Researcher: Which surface does this antibody Fv cover on RaiA, the ribosome-associated translation inhibitor from a Verrucomicrobiota bacterium?

The target is: MKIQFRIRGLNASASLRAWLEQQLERLQSLIPVTTAEVVLEQQRDNAPAFRAHVHLAVPGPDIHAAARDHTLEAAWLKVAKNLRQQIERRKTRQQLRHKGHRQHPLTTSRWSGTPVAARV

The starting design is: VH: QVQLLESGGKLVKPGGSLRLSCAASGFTFKKYYMIWIRQAPGKGLEWISYIGRSGSTTIYADSLMGRFTISRDNAKNSLYLQMNSLRTEDTAVYYCARHGLVPPGPFSPASIISHWGQGTLVTVSS VL: DIVMTQSPLSLPVTPGEPASISCRSSQSLLDVLFGNLLEWYLQKPGQSPQLLIYLASNRYSGVPDRFSGSGSGTDFTLKISRVEAEDAGVYYCMQGYGSTETFGGGTKVEIK

Predicted complex (target, then binder):
Amino acid sequence: MKIQFRIRGLNASASLRAWLEQQLERLQSLIPVTTAEVVLEQQRDNAPAFRAHVHLAVPGPDIHAAARDHTLEAAWLKVAKNLRQQIERRKTRQQLRHKGHRQHPLTTSRWSGTPVAARV
Amino acid sequence: QVQLLESGGKLVKPGGSLRLSCAASGFTFKKYYMIWIRQAPGKGLEWISYIGRSGSTTIYADSLMGRFTISRDNAKNSLYLQMNSLRTEDTAVYYCARHGLVPPGPFSPASIISHWGQGTLVTVSS
Amino acid sequence: DIVMTQSPLSLPVTPGEPASISCRSSQSLLDVLFGNLLEWYLQKPGQSPQLLIYLASNRYSGVPDRFSGSGSGTDFTLKISRVEAEDAGVYYCMQGYGSTETFGGGTKVEIK
């Protein structure tokens, strides 16, 4: 899994990066993730001040979730819950397709994510 | 037991290049951020860089301005520092260090430097 | 880079007496998830540095209870309640809050 962080209004410390990686690894245990783009933001003039947005490249269409809350942890928990629900729905749909009641389109041979250039 | 062994320190001329290595053992190397830190003779500690678990995240001290490149090979349990355009001010003992604990938590931030190598001396002199 | 300023630069201490070392950062180190991302290290003569304190006040495993850390935001203190001969060396604070990390300039503790 390739991970890209965009941190705004917060410091992108090693501690924050490592925490996010651990959170994303929990999601990767549920579905193959090729890339993850994470935006975390603190806008001190807003209520709620914290925003989280995640884009995952997974089998099938990519998945996105965003949320705001008064703490960064709460915003993240909302995003993580939403992503988990999308993953579970995707897995159920894939299981039904695998049992052979659908024709496979010729052009849907593989799922793909958006290519993500590594950034420092 | 965690061990970090630096090598490659030697005398080089100004403008030269040098690659340092750090061999890691006694822990799951690929699960840890790794760090280079240096200490000029008789001077204090200076943080140089850290590298994330996969090697894709690299952060450098502003003072280095692109002269140094941190890298890792997880298959070889090895950390590297490529140093280019060396200056006399780069003369120091260079330490390899392990960044943080696994798993990090609210009481164990990743910025902790709990394990250090013994260092390798780089001398930049004409 | 966040600037870390230590004082004093040198601290001669009689064995059994207390010692106090100050560290000040150019900006708050209080992180929204982790608290104060401030650490203390000791480098004994001829040795690699060793961790003493993390999160401003937590003693690392094996560190004697005569060492204590305090402070928040921009002002931090390391105290040694009764200095012993093996406590001689250079003490460094370090911030892990910023995108880069920085050490203080060091405080040399000498046993008189």

Modeller: It covers a mostly helical patch and an adjoining loop, with acidic and hydrophobic side chains. All structures and outcomes here are computed predictions, not measurements, and real binding may differ. Numbering runs sequentially along each chain, and residues without a heavy-chain or light-chain label are the target's.

Researcher: What does heavy-chain Y50H + light-chain Y97F do?

Modeller: The modelled interface deteriorates. The new rings, in CDR-H2 and CDR-L3, still rest against Ala14 and Asn11, but both tyrosines' hydrogen bonds to those residues disappear, which may explain the loss.

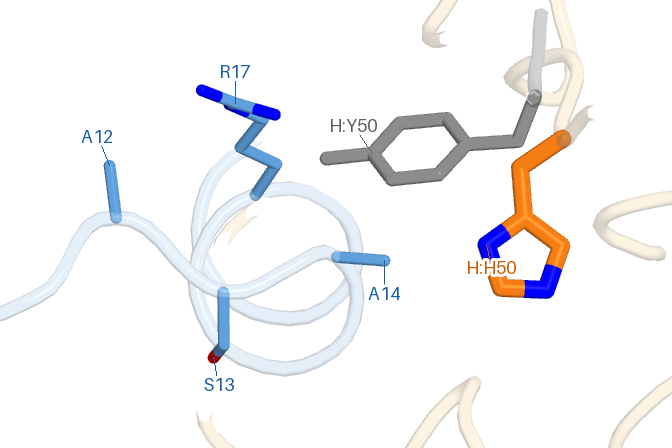
Heavy-chain Y50H beside Ala14 and Arg17, with the old side chain gray, the new one orange and target residues blue. Only one of the repeated predictions is pictured each time, with dashes for its possible hydrogen bonds; the text counts only contacts that most of the models share.

Researcher: And heavy-chain P109A + S111G + light-chain F34W?

Modeller: The modelled interface deteriorates sharply, and the antibody cannot be placed reliably. In the parent, light-chain Phe34 of CDR-L1 nestles against Ser15, Leu16 and Trp19. Tryptophan may crowd that site, or the heavy-chain edits may loosen CDR-H3 beside Ser15.

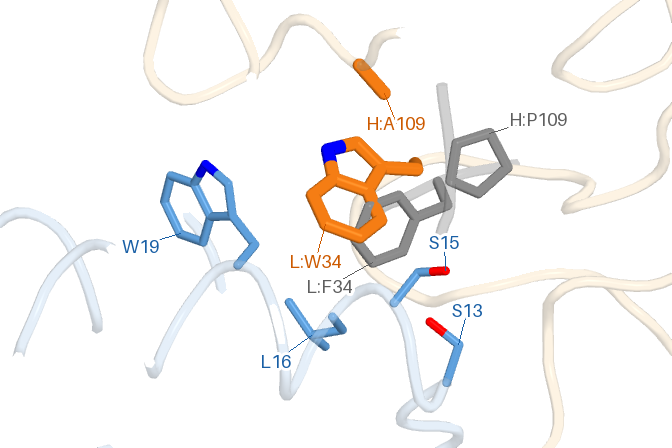
Light-chain F34W and heavy-chain P109A with Ser15, Leu16 and Trp19.

Researcher: How about heavy-chain Y33W + R53H?

Modeller: With these, the modelled interface deteriorates. Tryptophan in CDR-H1 keeps the hydrogen bond to Glu21 but loses Ala14. Histidine in CDR-H2, usually uncharged, replaces arginine's salt bridge to Glu25 with a hydrogen bond, probably a poorer match for this acidic spot.

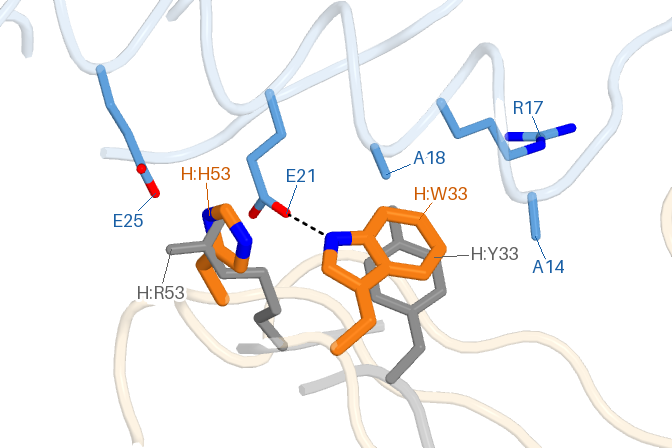
Heavy-chain Y33W + R53H with Ala14, Glu21 and Glu25.

Researcher: What follows from heavy-chain T57S + light-chain L33V?

Modeller: The modelled interface deteriorates. Serine in CDR-H2 trades packing against Arg17 for a hydrogen bond to Glu21, while valine in CDR-L1 keeps Leu72 but no longer reaches Trp19. The shorter side chains seem to cover too little surface.

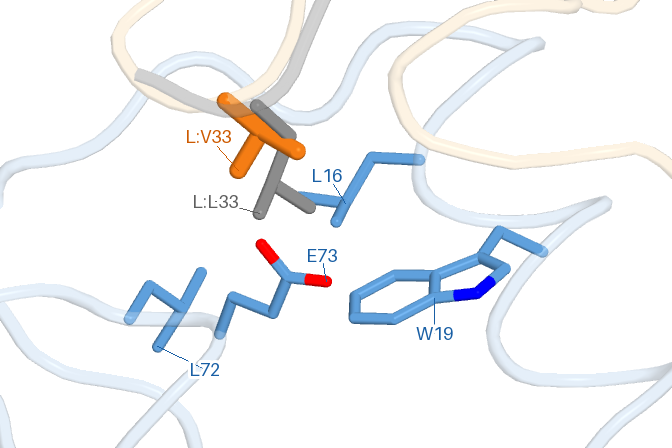
Light-chain L33V near Trp19 and Leu72.

Researcher: What about heavy-chain Y33L + S111A + light-chain L33F?

Modeller: Again the modelled interface deteriorates. Heavy-chain Leu33 retains only Ala18, giving up Ala14, Arg17 and Glu21. The alanine adds packing at Ala14 and Ser15, and the phenylalanine exchanges Leu72 for Glu73. No single edit can be blamed.

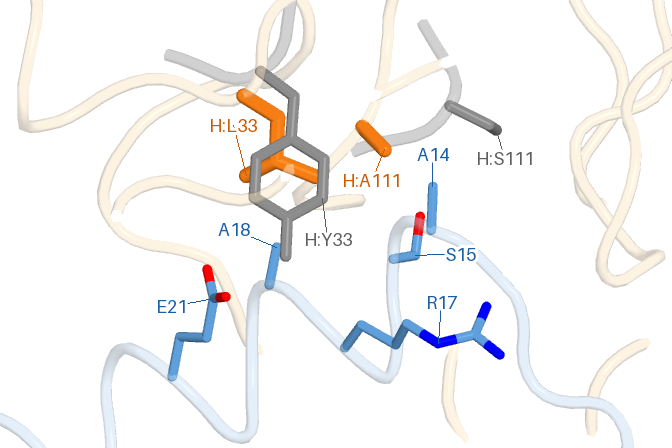
Heavy-chain Y33L + S111A with Ser15, Ala18 and Glu21.

Researcher: And heavy-chain P109G + light-chain F34N?

Modeller: The modelled interface deteriorates badly, leaving no dependable binding geometry. Asparagine puts a polar group at a hydrophobic contact, and glycine frees a backbone that proline restrains. The second round alters both positions too, so either could be responsible.

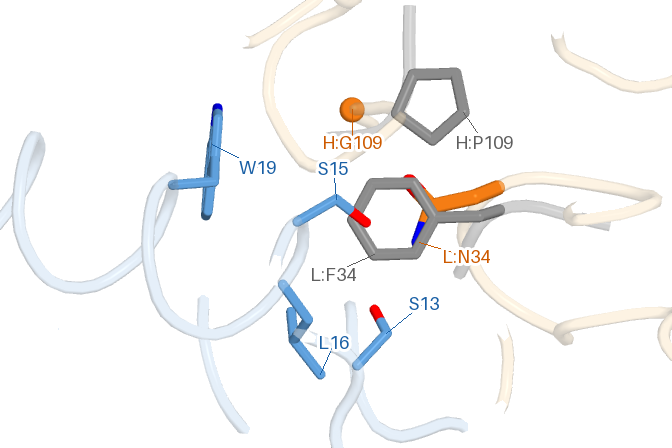
Light-chain F34N and heavy-chain P109G with Ser15, Leu16 and Trp19.

Researcher: How does heavy-chain Y50F + I59N + S111R fare?

Modeller: The modelled interface deteriorates, and the antibody shifts. Lacking the hydroxyl, heavy-chain Phe50 lets go of Ala14, and the asparagine, also in CDR-H2, finds no lasting partner. Arginine in CDR-H3 lies against Ser15 without serine's backbone hydrogen bond.

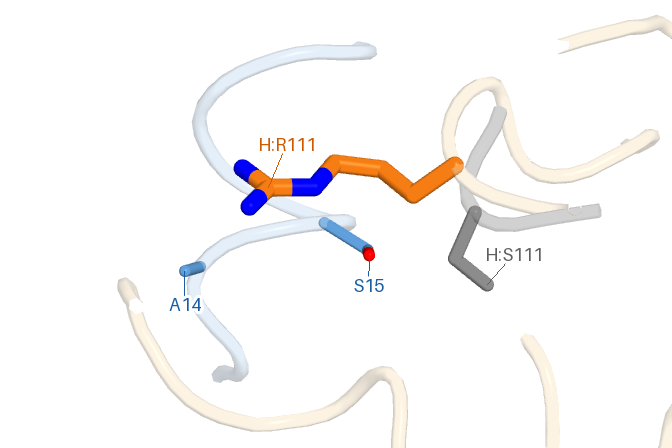
Heavy-chain S111R near Ala14 and Ser15, with the old binder overlaid on the new pose.

Researcher: What comes of heavy-chain Y33F + P104R + light-chain G98D?

Modeller: Here too the modelled interface deteriorates. Phenylalanine cannot form tyrosine's hydrogen bond to Glu21, and arginine in CDR-H3 loses proline's contact with Ala18. Aspartate in CDR-L3 only grazes the target loop, as glycine does.

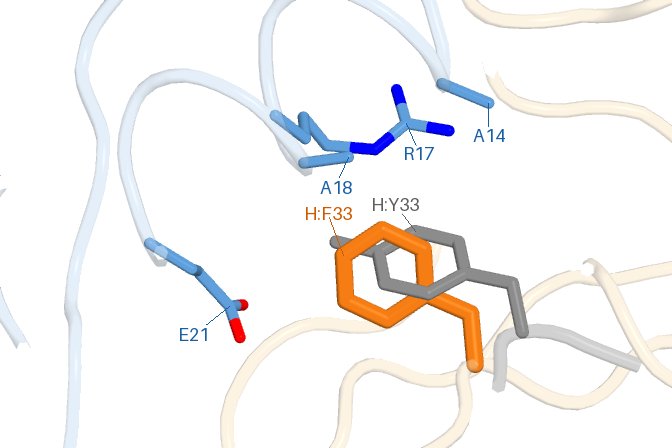
Heavy-chain Y33F with Arg17, Ala18 and Glu21.

Researcher: And heavy-chain T57Y + S108F + light-chain Y97V?

Modeller: The modelled interface improves, and this design replaces the start as the parent. Heavy-chain Tyr57 keeps Arg17 and reaches Phe5. In CDR-H3, where serine has no stable contact, heavy-chain Phe108 lies against Trp19, Leu72 and Glu73. The antibody shifts, and heavy-chain Phe107 also engages Trp19. The valine still touches Asn11 but loses the hydrogen bond. Added aromatic packing plausibly outweighs that loss, though the edits are not separated.

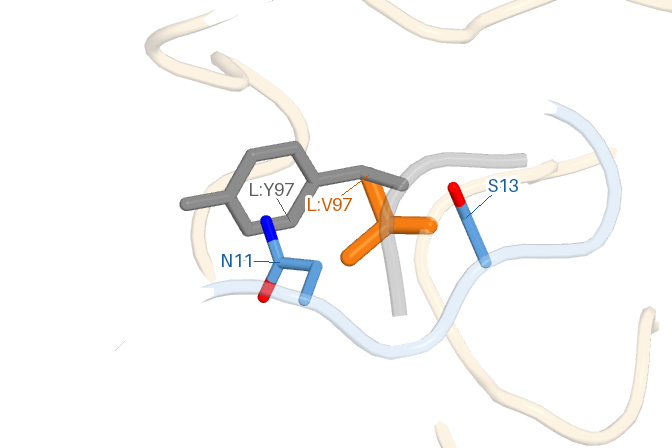
Light-chain Y97V beside Asn11 and Ser13.

Researcher: On that parent, what does heavy-chain Y33I + light-chain G96E do?

Modeller: The modelled interface holds about level, so the parent stays. Isoleucine keeps Ala18 but loses Glu21, while glutamate in CDR-L3 gains a hydrogen bond to Ser15. The effects may offset each other.

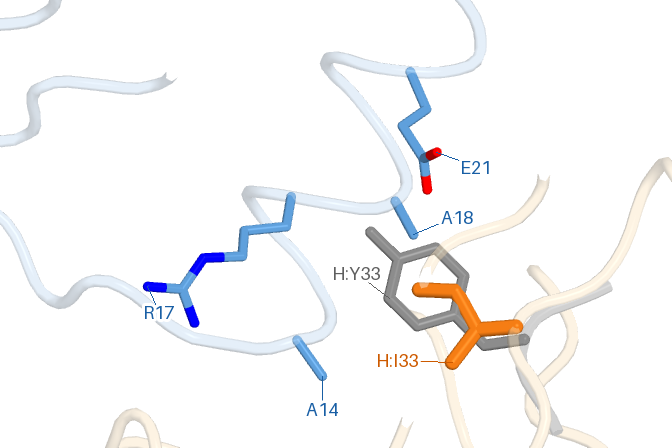
Heavy-chain Y33I with Ala14, Ala18 and Glu21.

Researcher: How about heavy-chain R53Q + F107H + light-chain S99D?

Modeller: The modelled interface deteriorates. Neutral glutamine forfeits the Glu25 salt bridge, and the smaller, more polar histidine loses phenylalanine's hold on Trp19, Glu73 and Leu77. Either loss could matter. The aspartate in CDR-L3 merely brushes Ala12.

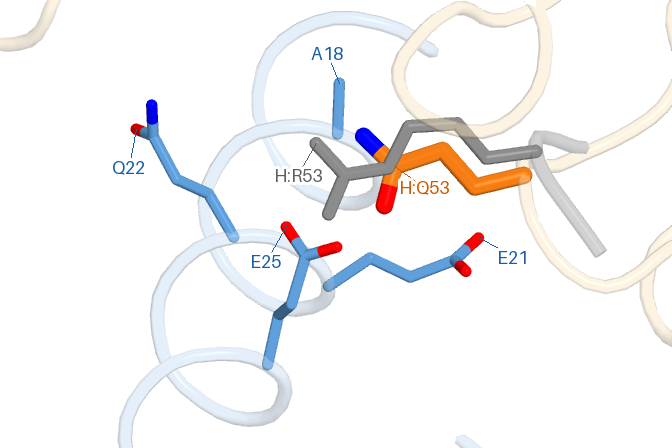
Heavy-chain R53Q near Glu21 and Glu25.

Researcher: And light-chain G98L + E101P?

Modeller: The modelled interface deteriorates severely. These CDR-L3 positions lose only faint contacts around Ala12 to Ala14, too little to explain it. Removing a glycine and adding a proline might distort the loop.

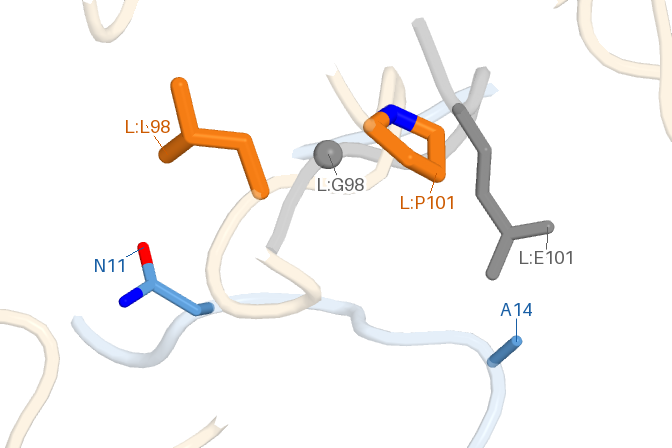
Light-chain G98L + E101P with Asn11 and Ala14.

Researcher: What about heavy-chain Y33I + light-chain F34L?

Modeller: The modelled interface is essentially unchanged, and the parent is kept. Isoleucine again drops Glu21, and leucine loses Leu16 and just skims Ser15. New contacts, heavy-chain Phe107 with Trp76 and light-chain Val32 with Phe50, may compensate.

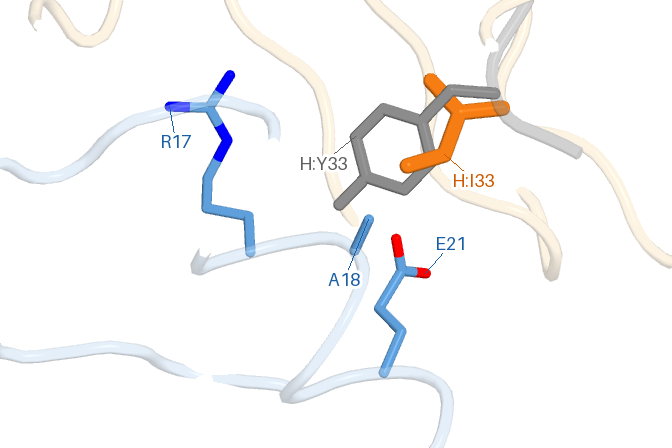
Heavy-chain Y33I with Arg17, Ala18 and Glu21.

Researcher: How does heavy-chain Y33L + light-chain V32I fare?

Modeller: The modelled interface improves, and both edits join the parent. Leucine gives up tyrosine's packing and its hydrogen bond to Glu21, while isoleucine in CDR-L1, like valine, only grazes Leu10, Gln42 and Phe50. The gains appear in CDR-H2, where the backbones of heavy-chain Ser54, heavy-chain Gly55 and heavy-chain Ser56 hydrogen-bond to Glu21, Lys2 and the Ile3 backbone, respectively.

Removing the tyrosine may let that loop settle against the target's strand. However, the same leucine belongs to a losing combination on the earlier parent, and both rounds with isoleucine there are neutral, so any benefit seems to depend on context.

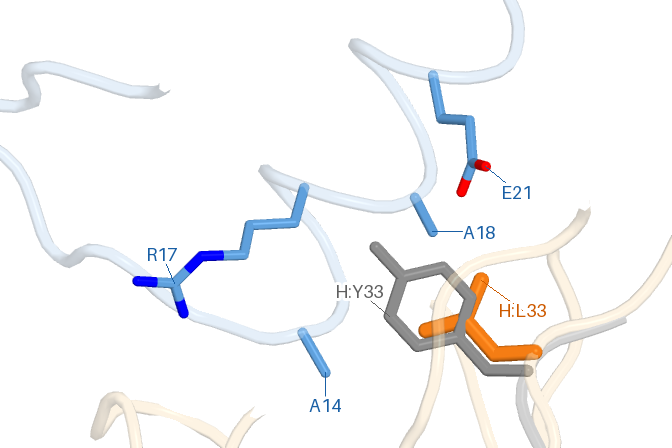
Heavy-chain Y33L with Ala14, Ala18 and Glu21.

Researcher: What does heavy-chain G52A + G55D + S111F do?

Modeller: The modelled interface deteriorates. Phenylalanine adds packing against Ala14 and Ala18, and the two CDR-H2 positions keep their contacts, but heavy-chain Ser54 and heavy-chain Tyr57 lose their hydrogen bonds to Glu21. The glycines may allow a loop shape that supports those bonds.

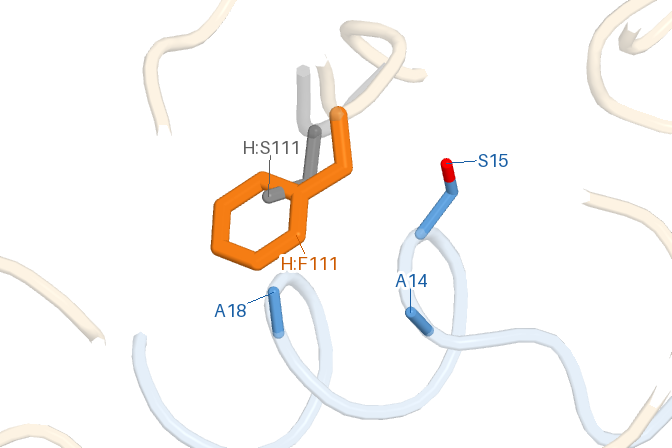
Heavy-chain S111F with Ala14, Ser15 and Ala18.

Researcher: And heavy-chain S56N + F107W + light-chain G96N?

Modeller: In this round the modelled interface deteriorates. Heavy-chain Asn56 bonds to the Met1 backbone in place of Ile3 and Glu21. Tryptophan, perhaps too bulky, keeps Glu73 and Leu77 but loses Trp19 and Trp76. The light-chain asparagine stays peripheral.

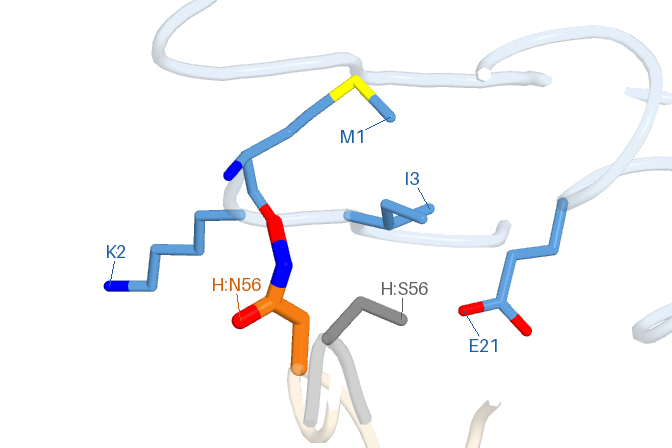
Heavy-chain S56N with Met1, Lys2, Ile3 and Glu21.

Researcher: Which design comes out best overall?

Modeller: The one carrying heavy-chain Y33L + T57Y + S108F and light-chain V32I + Y97V. Its modelled interface improves on the start and is predicted with confidence.

Its sequence is: VH: QVQLLESGGKLVKPGGSLRLSCAASGFTFKKYLMIWIRQAPGKGLEWISYIGRSGSYTIYADSLMGRFTISRDNAKNSLYLQMNSLRTEDTAVYYCARHGLVPPGPFFPASIISHWGQGTLVTVSS VL: DIVMTQSPLSLPVTPGEPASISCRSSQSLLDILFGNLLEWYLQKPGQSPQLLIYLASNRYSGVPDRFSGSGSGTDFTLKISRVEAEDAGVYYCMQGVGSTETFGGGTKVEIK

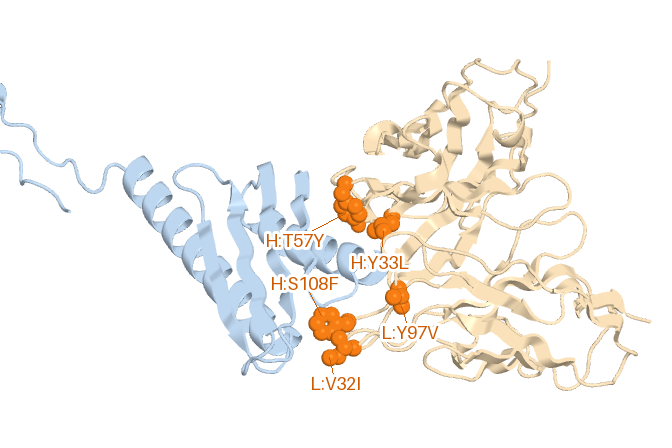
The final complex, with the target pale blue, the binder pale orange and side chains that differ from the start as orange spheres.

Researcher: What does this target want from a binder?

Modeller: The predictions favor phenylalanines at heavy-chain 107 and 108 over the patch around Trp19, and tyrosine at heavy-chain 57 against Phe5 and Arg17. They favor a positive charge at heavy-chain 53 for Glu25, followed by small residues whose backbones can meet Glu21 and the strand at Ile3. Heavy-chain Tyr50 and heavy-chain Ser111 supply hydrogen bonds to Arg17 and Ser15, while light-chain 33 and 34 suit hydrophobic side chains near Leu72 and Leu16. Heavy-chain 33 need not be aromatic in the later designs.

The predictions disfavor combinations that remove the Glu25 salt bridge or put histidine or tryptophan at heavy-chain 107. Loop prolines and glycines also call for caution, even where they hardly meet the target: each of the largest setbacks adds or removes them, though never as a lone edit.